# Minibinder mutations against a Saccharopolyspora superoxide dismutase family protein

The target was a superoxide dismutase family protein from Saccharopolyspora.

Target sequence: MTLRKSFAAGLVVACAVLSACGGGSSEDHSTHMQHGGGDHAGGGMQMNMGDANATPAKDVQGAQLRTNAFTLLPTRAPGTDQAAGTAWLAIHPGGTTVTLEMTGLAPNGKYMAHVHAKPCAEEAGGEHFKFDPAGSEMPPNEIHLAFTADATGRGFMTAENDKPAEAAKSLVVHPAEFTDNRIACANL

Starting binder sequence: QDLEELISSFTDLELEYYEQYVEDLEDYEEIYEENGGFTEKEQEDYEAKLNVFERFMEKQYEKYLEAQ

Predicted complex (target, then binder):
């Protein structure tokens, strides 16, 4: 190992010493909007974080359907180098339905996806899409999908919202507990 | 700050993320040395990974200080 190979380690030390105001990174509601735990909200999962039994976006009648494949991001989490799949966003008279279907996730891993305001090429989707820009960072003002990959690394979830998300641009997936590790993004 | 002490405070999952960050950044350093630099894409990807690693270490350090 040469000194050049230690380059990243040197940056780590400097970062730890500075203890910079990592406030922006914490986003903190990352902790999970935990409350005692409605059964559906256990482990950071909230009631409005999707329903695997809801009609998938591609099957919603009368919908304007947007769909695309996920592309991998350089910030992806360990064990997700093979992540792949499809996202759907359906705008319909009842509002918006969003579905994701993925493979290649870490087995039994806990994940979230958010609808985002920018295309994938722009800041990996940029900030979360909000129906009211001055409003809450939680559903129903945002669209969130929370899910656990199965033992074979497959994930699936559908979220419903009663408002049309016409300005949405992408869907981004990350680990539930490591929100900066954007794994994959689908333009919608 | 003693880096070894900080790392010893990581959970198993946090350690897995840390080790992957280090491995990935070392892989980028090898690309740089072998090729005499980065392509534009490699530079962007390297910087994105480095930024996430720095934010992870900042969060771990804050958590470590709170536990003192």
């Amino acid at each position: 190992m040469t000194l050049r190979k230690s380059f990243a380690a040197g940056l780590v030390v400097a970062c730890a010493v500075l203890s910079a105001c990592g406030g922006g990174s914490s986003e903190d509601h990352s902790t999970h909007m935990q409350h005692g735990g409605g059964d559906h909200a256990g482990g950071g999962m909230q009631m409005n974080m999707g329903d695997a039994n809801a009609t998938p976006a591609k099957d919603v009648q009368g919908a304007q359907l947007r769909t695309n494949a996920f592309t991998l991001l350089p910030t992806r989490a360990p064990g997700t180098d093979q992540a792949a799949g499809t996202a759907w966003l359906a705008i319909h008279p009842g509002g918006t339905t969003v579905t994701l279907e993925m493979t290649g996730l870490a087995p039994n891993g806990k994940y979230m996806a958010h609808v985002h305001a920018k295309p994938c090429a722009e800041e990996a989707g940029g900030e979360h899409f909000k129906f009211d820009p001055a409003g809450s960072e939680m559903p129903p003002n945002e669209i969130h999908l929370a899910f656990t990959a199965d033992a074979t690394g497959r994930g699936f979830m559908t979220a419903e919202n009663d408002k049309p998300a016409e300005a949405a641009k992408s869907l981004v997936v990350h680990p539930a507990e490591f929100t900066d590790n954007r794994i994959a993004c689908a333009n919608l | 700050q003693d880096l070894e002490e900080l790392i010893s405070s990581f959970t198993d999952l946090e350690l897995e993320y840390y080790e992957q960050y280090v491995e990935d950044l070392e892989d980028y350093e090898e690309i740089y040395e072998e090729n005499g630099g980065f392509t534009e894409k490699e530079q962007e990807d390297y910087e994105a990974k480095l930024n996430v690693f720095e934010r992870f270490m900042e969060k771990q350090y804050e958590k470590y200080l709170e536990a003192q």

All structures and effects on binding described here were computed, and none has been tested by experiment.

## Along the binder's third helix

The predicted affinity of the E62G variant came out about even with that of the parent sequence, at this point the starting binder. Neither Glu62 nor the glycine replacing it made steady contact with the target. Elsewhere, binder Tyr21 gained packing against target Asn181, and binder Lys59 lost its salt bridge to target Asp180. The mutation was not kept.

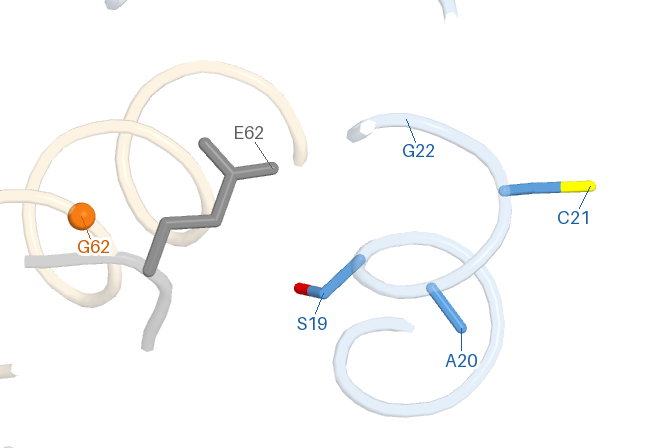
E62G beside target Ser19, Ala20, Cys21 and Gly22, with the old side chain in gray, the new one in orange and target residues in blue. In every panel, a dashed line is a polar contact in that particular model; the description keeps to bonds found in a majority of the models.

D45S, R55L and E58L were evaluated together, and their predicted effect on binding was strongly unfavorable. Binder Asp45 had packed against target Pro74, a contact that serine did not hold. Binder Arg55 had both packed against target Asp180 and formed a salt bridge with it, whereas uncharged leucine could only pack. Position 58 lost a marginal contact with target Ala20.

The binder shifted, bringing its Ala48 against target Pro74. Binder Glu16 left target Pro78, binder Tyr17 left target Asn181, and binder Lys49 lost its hydrogen bond to the Pro74 backbone. The missing salt bridge was a plausible cause, but this design could not separate the mutations, and all were dropped.

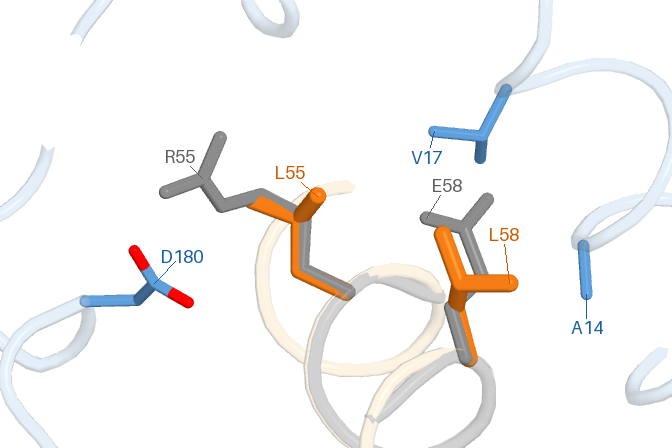
E58L and R55L with target Ala14, Val17 and Asp180, the old binder superimposed on the new pose.

The E54R substitution was predicted to be roughly neutral for affinity. Binder Glu54 had no steady partner, and in a shifted pose the arginine only grazed target Cys15. The charge reversal presumably mattered little because the side chain was scarcely engaged. The parent sequence stayed as it was.

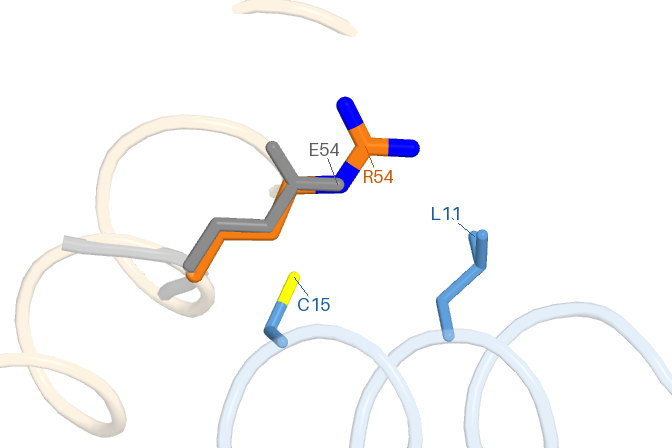
E54R near target Leu11 and Cys15.

## Around the target's Pro74 to Pro78 loop

Our model suggested that L6F, Y17I and E30D together severely hindered recognition of the target. The design gave no reliable bound structure, so its contacts could not be read. In the parent sequence, binder Leu6 and Glu30 had no steady partners, while binder Tyr17 packed against target Ala77, Pro78, Phe178 and Asn181. A shorter, branched isoleucine would be unlikely to cover the same surface as that ring. This made Y17I the leading suspect, though it was never tried alone. None of these mutations was retained.

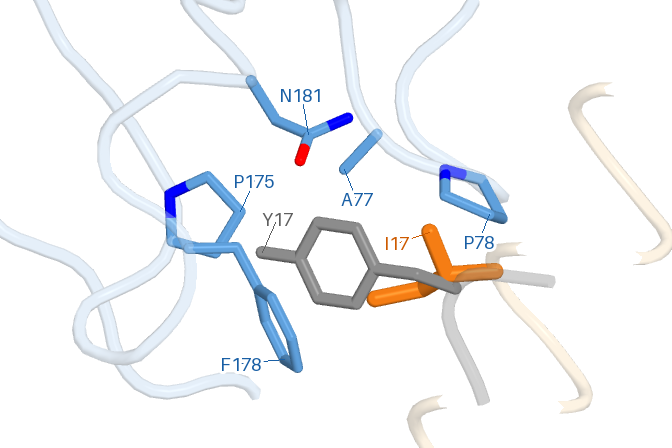
Y17I with target Ala77, Pro78, Pro175, Phe178 and Asn181.

Set against the parent sequence, the A48L variant came out about level in predicted affinity. Binder Ala48 had only brushed target Pro74 and Thr75, and the larger leucine did no more. As the pose moved, binder Tyr21 gained packing on target Asn181 and binder Lys49 on target Pro74. The extra bulk seemed to be tolerated without being useful, and alanine remained.

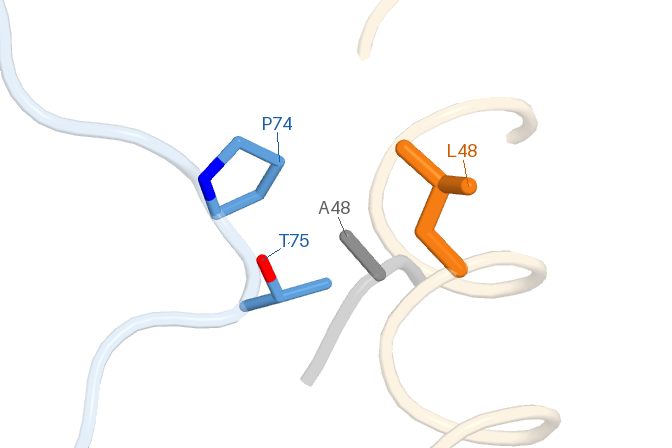
A48L next to target Pro74 and Thr75.

## Facing the target's N-terminal helix

E33D was assessed for its effect on binding, and the prediction was unfavorable. Binder Glu33 had lightly touched target Arg4 and Lys5. Aspartate kept the negative charge on a shorter side chain and made no steady contact. The binder also moved, and its Glu29 stopped packing against target Phe7. The mutation was discarded.

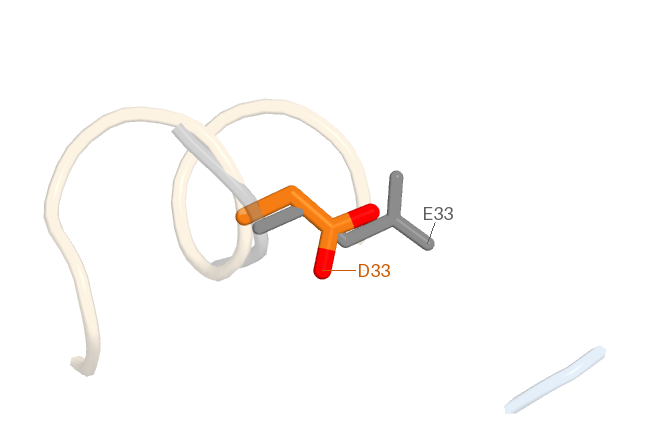
E33D, with the old binder superimposed on the new pose and no target residue near enough to be drawn.

The E33Q substitution left predicted affinity about unchanged. Glutamine also gave up the light contacts with target Arg4 and Lys5, and binder Glu29 again lost target Phe7 in a shifted pose. The contacts therefore did not explain why the two mutations differed. Side-chain length, or aspartate's poorer fit to a helix, may have mattered more than charge. Glu33 was retained.

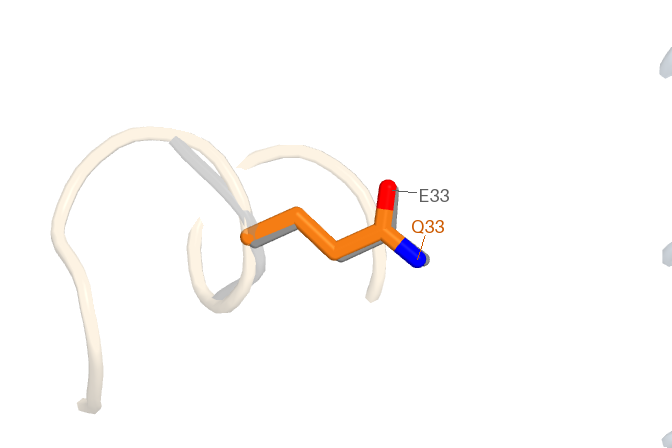
E33Q, with the old binder overlaid on the new pose and no target residue within drawing range.

## Near target Phe178 and Asn181

Our model indicated that F56L greatly weakened recognition of the target. Binder Phe56 had packed against target Phe178, and leucine still reached it, but the pose changed and binder Glu29 came away from target Phe7. Leucine is hydrophobic yet lacks the broad, flat face of a phenyl ring, so the shape of this contact probably mattered. Phe56 stayed.

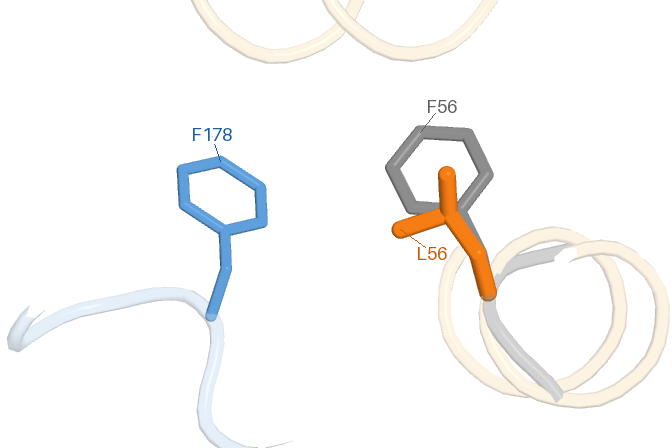
F56L against target Phe178, the old binder superimposed on the new pose.

The modelled affinity of the Y21R variant fell far behind that of the parent sequence. Binder Tyr21 had hydrogen-bonded to target Asn181, and with arginine the binder could not be placed reliably on the target. Arginine can also donate hydrogen bonds, but it is flexible and positively charged. The site may have needed the rigid ring to position a polar group, although there was no dependable structure to confirm this. The mutation was dropped.

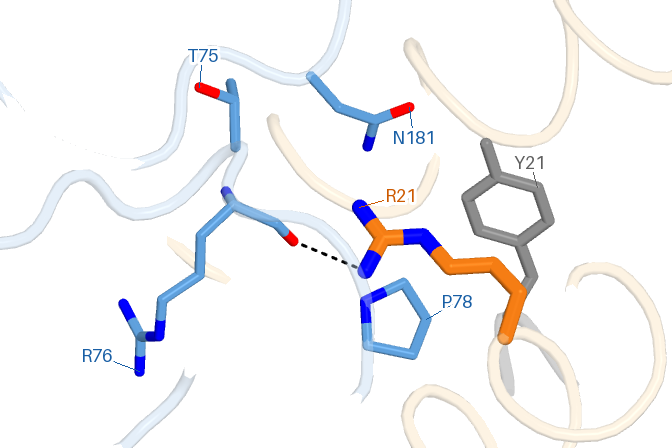
Y21R with target Thr75, Arg76, Pro78 and Asn181.

## The target's Phe7 region and Asp180

E29Q, E30H and R55M were evaluated as one design, and the predicted effect on binding was strongly unfavorable. Binder Glu29 had packed against target Lys5 and Phe7 and hydrogen-bonded to the backbone of target Ala8. In the altered pose, glutamine packed against target Ala9 instead. Position 30 had no steady contact before or after. Methionine at binder position 55 still packed against target Asp180 but could not form the salt bridge. With both regions disturbed, no single mutation could be blamed, and none was carried forward.

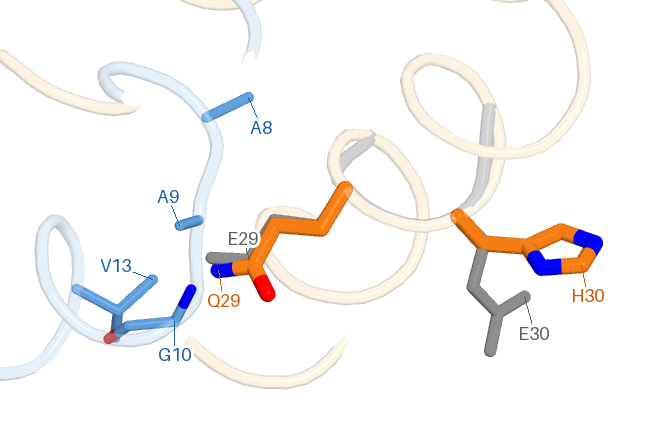
E29Q and E30H near target Ala8, Ala9, Gly10 and Val13, the old binder overlaid on the new pose.

The R55F substitution was predicted to reduce affinity sharply. Phenylalanine made only faint contact with target Asp180, where arginine had provided packing and a salt bridge. The binder shifted, and its Glu16 lost target Pro78. This design isolated position 55 and agreed with the earlier ones carrying leucine or methionine there. The likely reason was that a hydrophobic side chain cannot pair with a carboxylate as arginine does. Arg55 was kept.

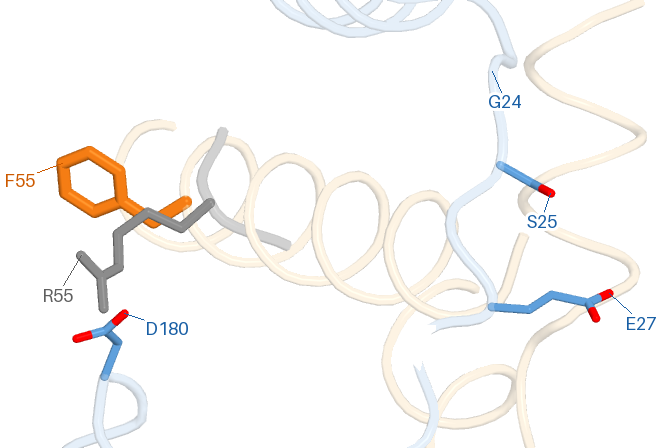
R55F with target Gly24, Ser25, Glu27 and Asp180.

## Contacts with target Pro78, Thr75 and Phe178

Our model suggested that Q20N enhanced recognition of the target. Binder Gln20 had packed against target Pro78, and asparagine, the same amide on a shorter arm, preserved that contact. The pose adjusted, and binder Tyr21 added packing to its hydrogen bond with target Asn181. The shorter residue may have let the helix settle more snugly, but the same Tyr21 contact had appeared in neutral designs and could not fully explain the gain. The Q20N design became the parent sequence.

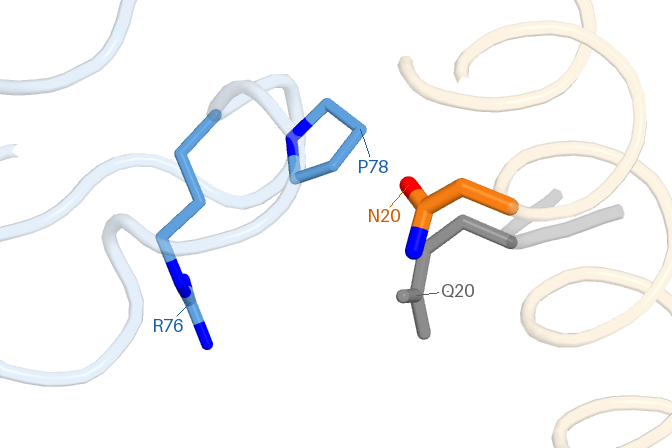
Q20N beside target Arg76 and Pro78.

The predicted affinity of the V52T variant came out behind that of the new parent sequence. Binder Val52 had packed against target Thr75 and Asp180, while threonine kept only Asp180. In the shifted pose, binder Tyr21 lost its packing on target Asn181, although binder Glu33 gained packing and a salt bridge with target Arg4. Threonine resembles valine in shape but has a hydroxyl in place of a methyl, which suggested that this spot preferred a nonpolar surface. Valine stayed.

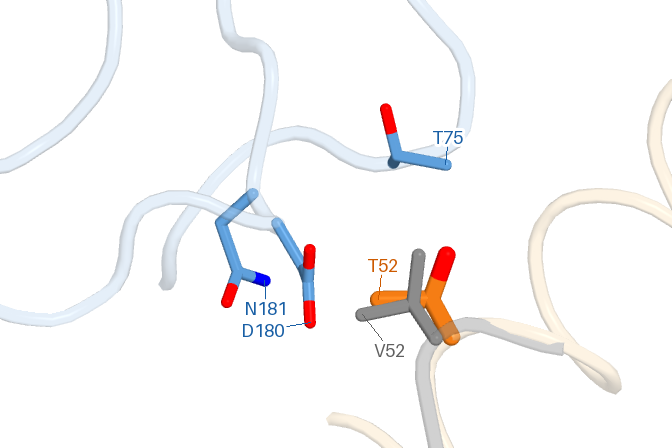
V52T with target Thr75, Asp180 and Asn181.

F56W was examined for its effect on binding, and the prediction was very unfavorable. Tryptophan still packed against target Phe178, but the binder moved and its second helix lost contacts: Leu13 with target Phe178, Glu16 with target Pro78, and Tyr17 with target Asn181. The larger ring may have wedged that helix away. Since the smaller leucine had also fared badly, position 56 appeared to need the particular size and shape of phenylalanine, which was retained.

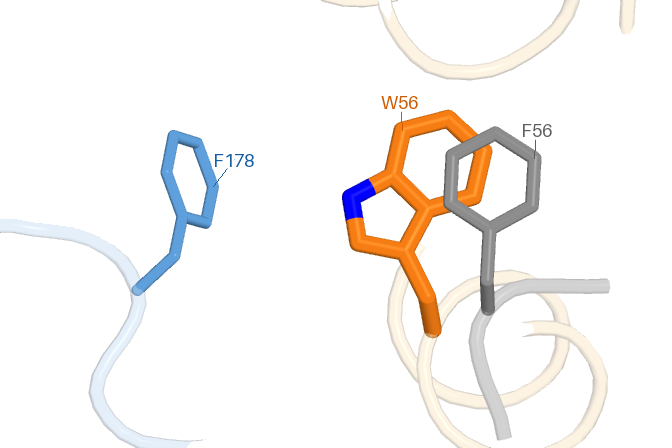
F56W against target Phe178.

The combined E16K, Y17F and M57R substitutions were predicted to reduce affinity. Lysine at binder position 16 packed against target Pro78, as glutamate had. Phenylalanine at position 17 kept all of tyrosine's packing partners and added target Pro175. Position 57 exchanged methionine's packing on target Ala16 for arginine's on target Cys15, and the pose shifted. These contacts did not account for the decline, which might have come from the added positive charge or the missing hydroxyl. The set was dropped.

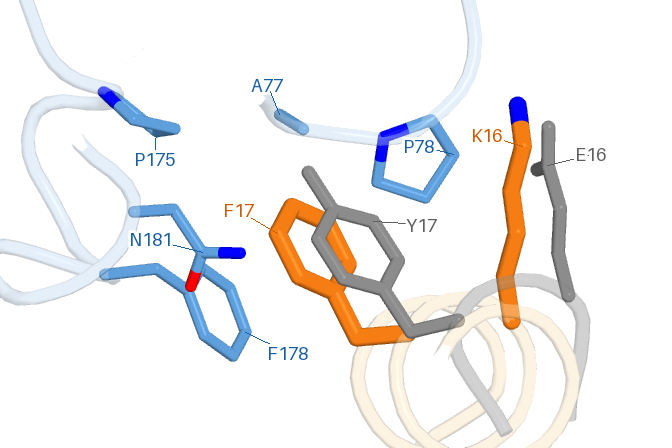
Y17F and E16K with target Ala77, Pro78, Pro175, Phe178 and Asn181.

## The target's Asp180 and Pro74 loops

Our model suggested that K59L had little effect on recognition of the target. Binder Lys59 had formed a salt bridge with target Asp180, whereas leucine made no steady contact in the shifted pose. That bridge had also disappeared without apparent cost in the E62G design. Lys59 thus seemed a dispensable partner for Asp180, unlike binder Arg55, which also packed against it. The parent sequence was left unchanged.

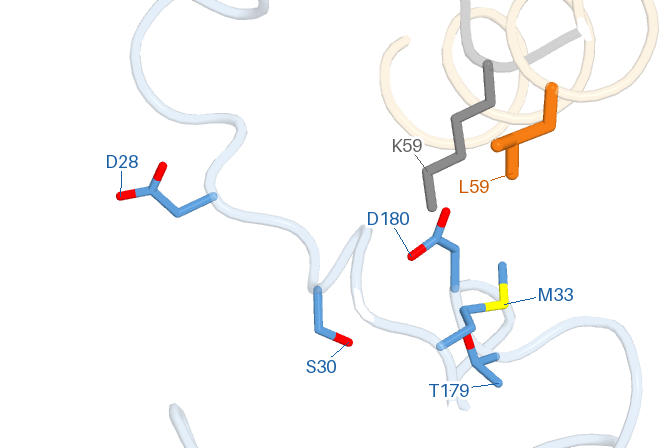
K59L with target Asp28, Ser30, Met33, Thr179 and Asp180.

The computed affinity of the K49V variant came out ahead of that of the parent sequence. Binder Lys49 had hydrogen-bonded to the backbone of target Pro74, and valine instead packed against that proline as the pose adjusted. A compact hydrocarbon side chain probably suited the nonpolar ring better than a flexible lysine, whose charge is costly to shield from water. K49V joined Q20N in the parent sequence.

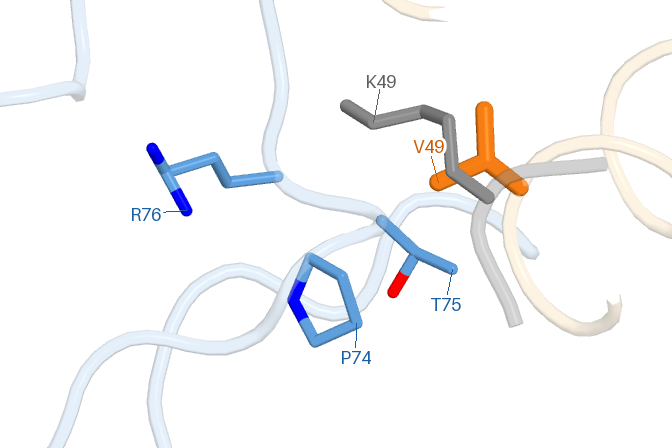
K49V next to target Pro74, Thr75 and Arg76.

E23R, D24L and Y46F were evaluated together, and their predicted effect on binding was favorable. Binder Glu23 had no steady partner, but arginine formed a salt bridge with target Asp81, despite lying close to the like charge of target Arg76. Binder Asp24 had grazed target Pro74, and leucine lightly touched both Pro74 and Arg76. In this background, position 46 made no steady contact as tyrosine or as phenylalanine.

The pose shifted, and binder Tyr17 gained packing on target Pro175, binder Asn20 a hydrogen bond to the backbone of target Arg76, and binder Val49 packing on target Thr75. The benefit may have come from the new salt bridge, from closer seating against the loop, or from both, but no mutation was isolated. All three were kept.

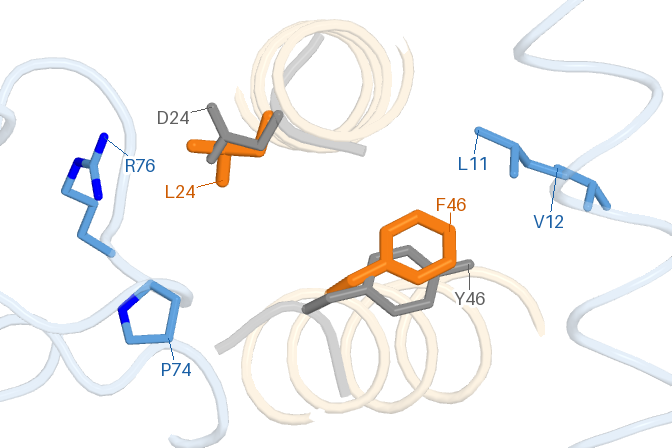
Y46F and D24L with target Leu11, Val12, Pro74 and Arg76.

## What the target favored

The best design carried Q20N, E23R, D24L, Y46F and K49V. It was predicted to bind far better than the starting binder, and its interface was modelled with confidence.

Final binder sequence: QDLEELISSFTDLELEYYENYVRLLEDYEEIYEENGGFTEKEQEDFEAVLNVFERFMEKQYEKYLEAQ

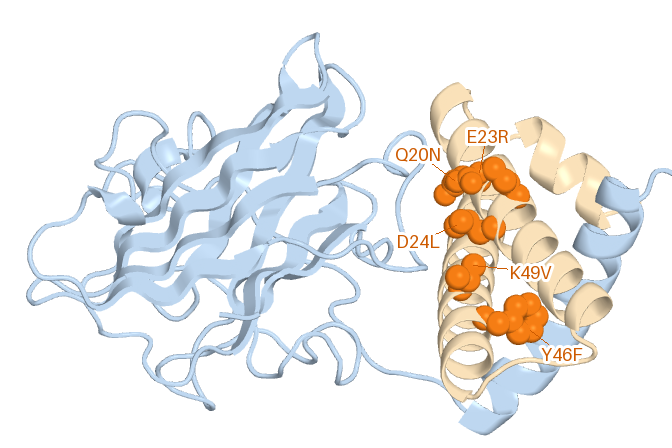
The whole final complex, with the target in pale blue, the binder in pale orange and the side chains that differ from the start as orange spheres.

The predictions favored an aromatic core around target Phe178 and Asn181. Binder Phe56 lay against Phe178 alongside binder Leu13, and binder Tyr21 hydrogen-bonded to and packed against Asn181. Binder Tyr17 linked this patch to target Ala77, Pro78 and Pro175, though it was only ever changed in combination.

Along the target's Pro74 to Pro78 loop, they favored compact side chains on the binder: valines at 49 and 52 for nonpolar packing, and asparagine at 20 beside target Pro78 and the Arg76 backbone. Among the charged contacts, binder Arg55 on target Asp180 was the best supported, while binder Arg23 on target Asp81 belonged to a favorable combination. Binder Leu25, Glu26, Glu29 and Leu50 packed against the target's N-terminal helical region, but their individual contributions were untested.

Binder positions 48, 54, 59 and 62 tolerated the mutations tried. The predictions argued against hydrophobic replacements for Arg55, a smaller or larger residue in place of Phe56, arginine at 21, threonine at 52 and aspartate at 33.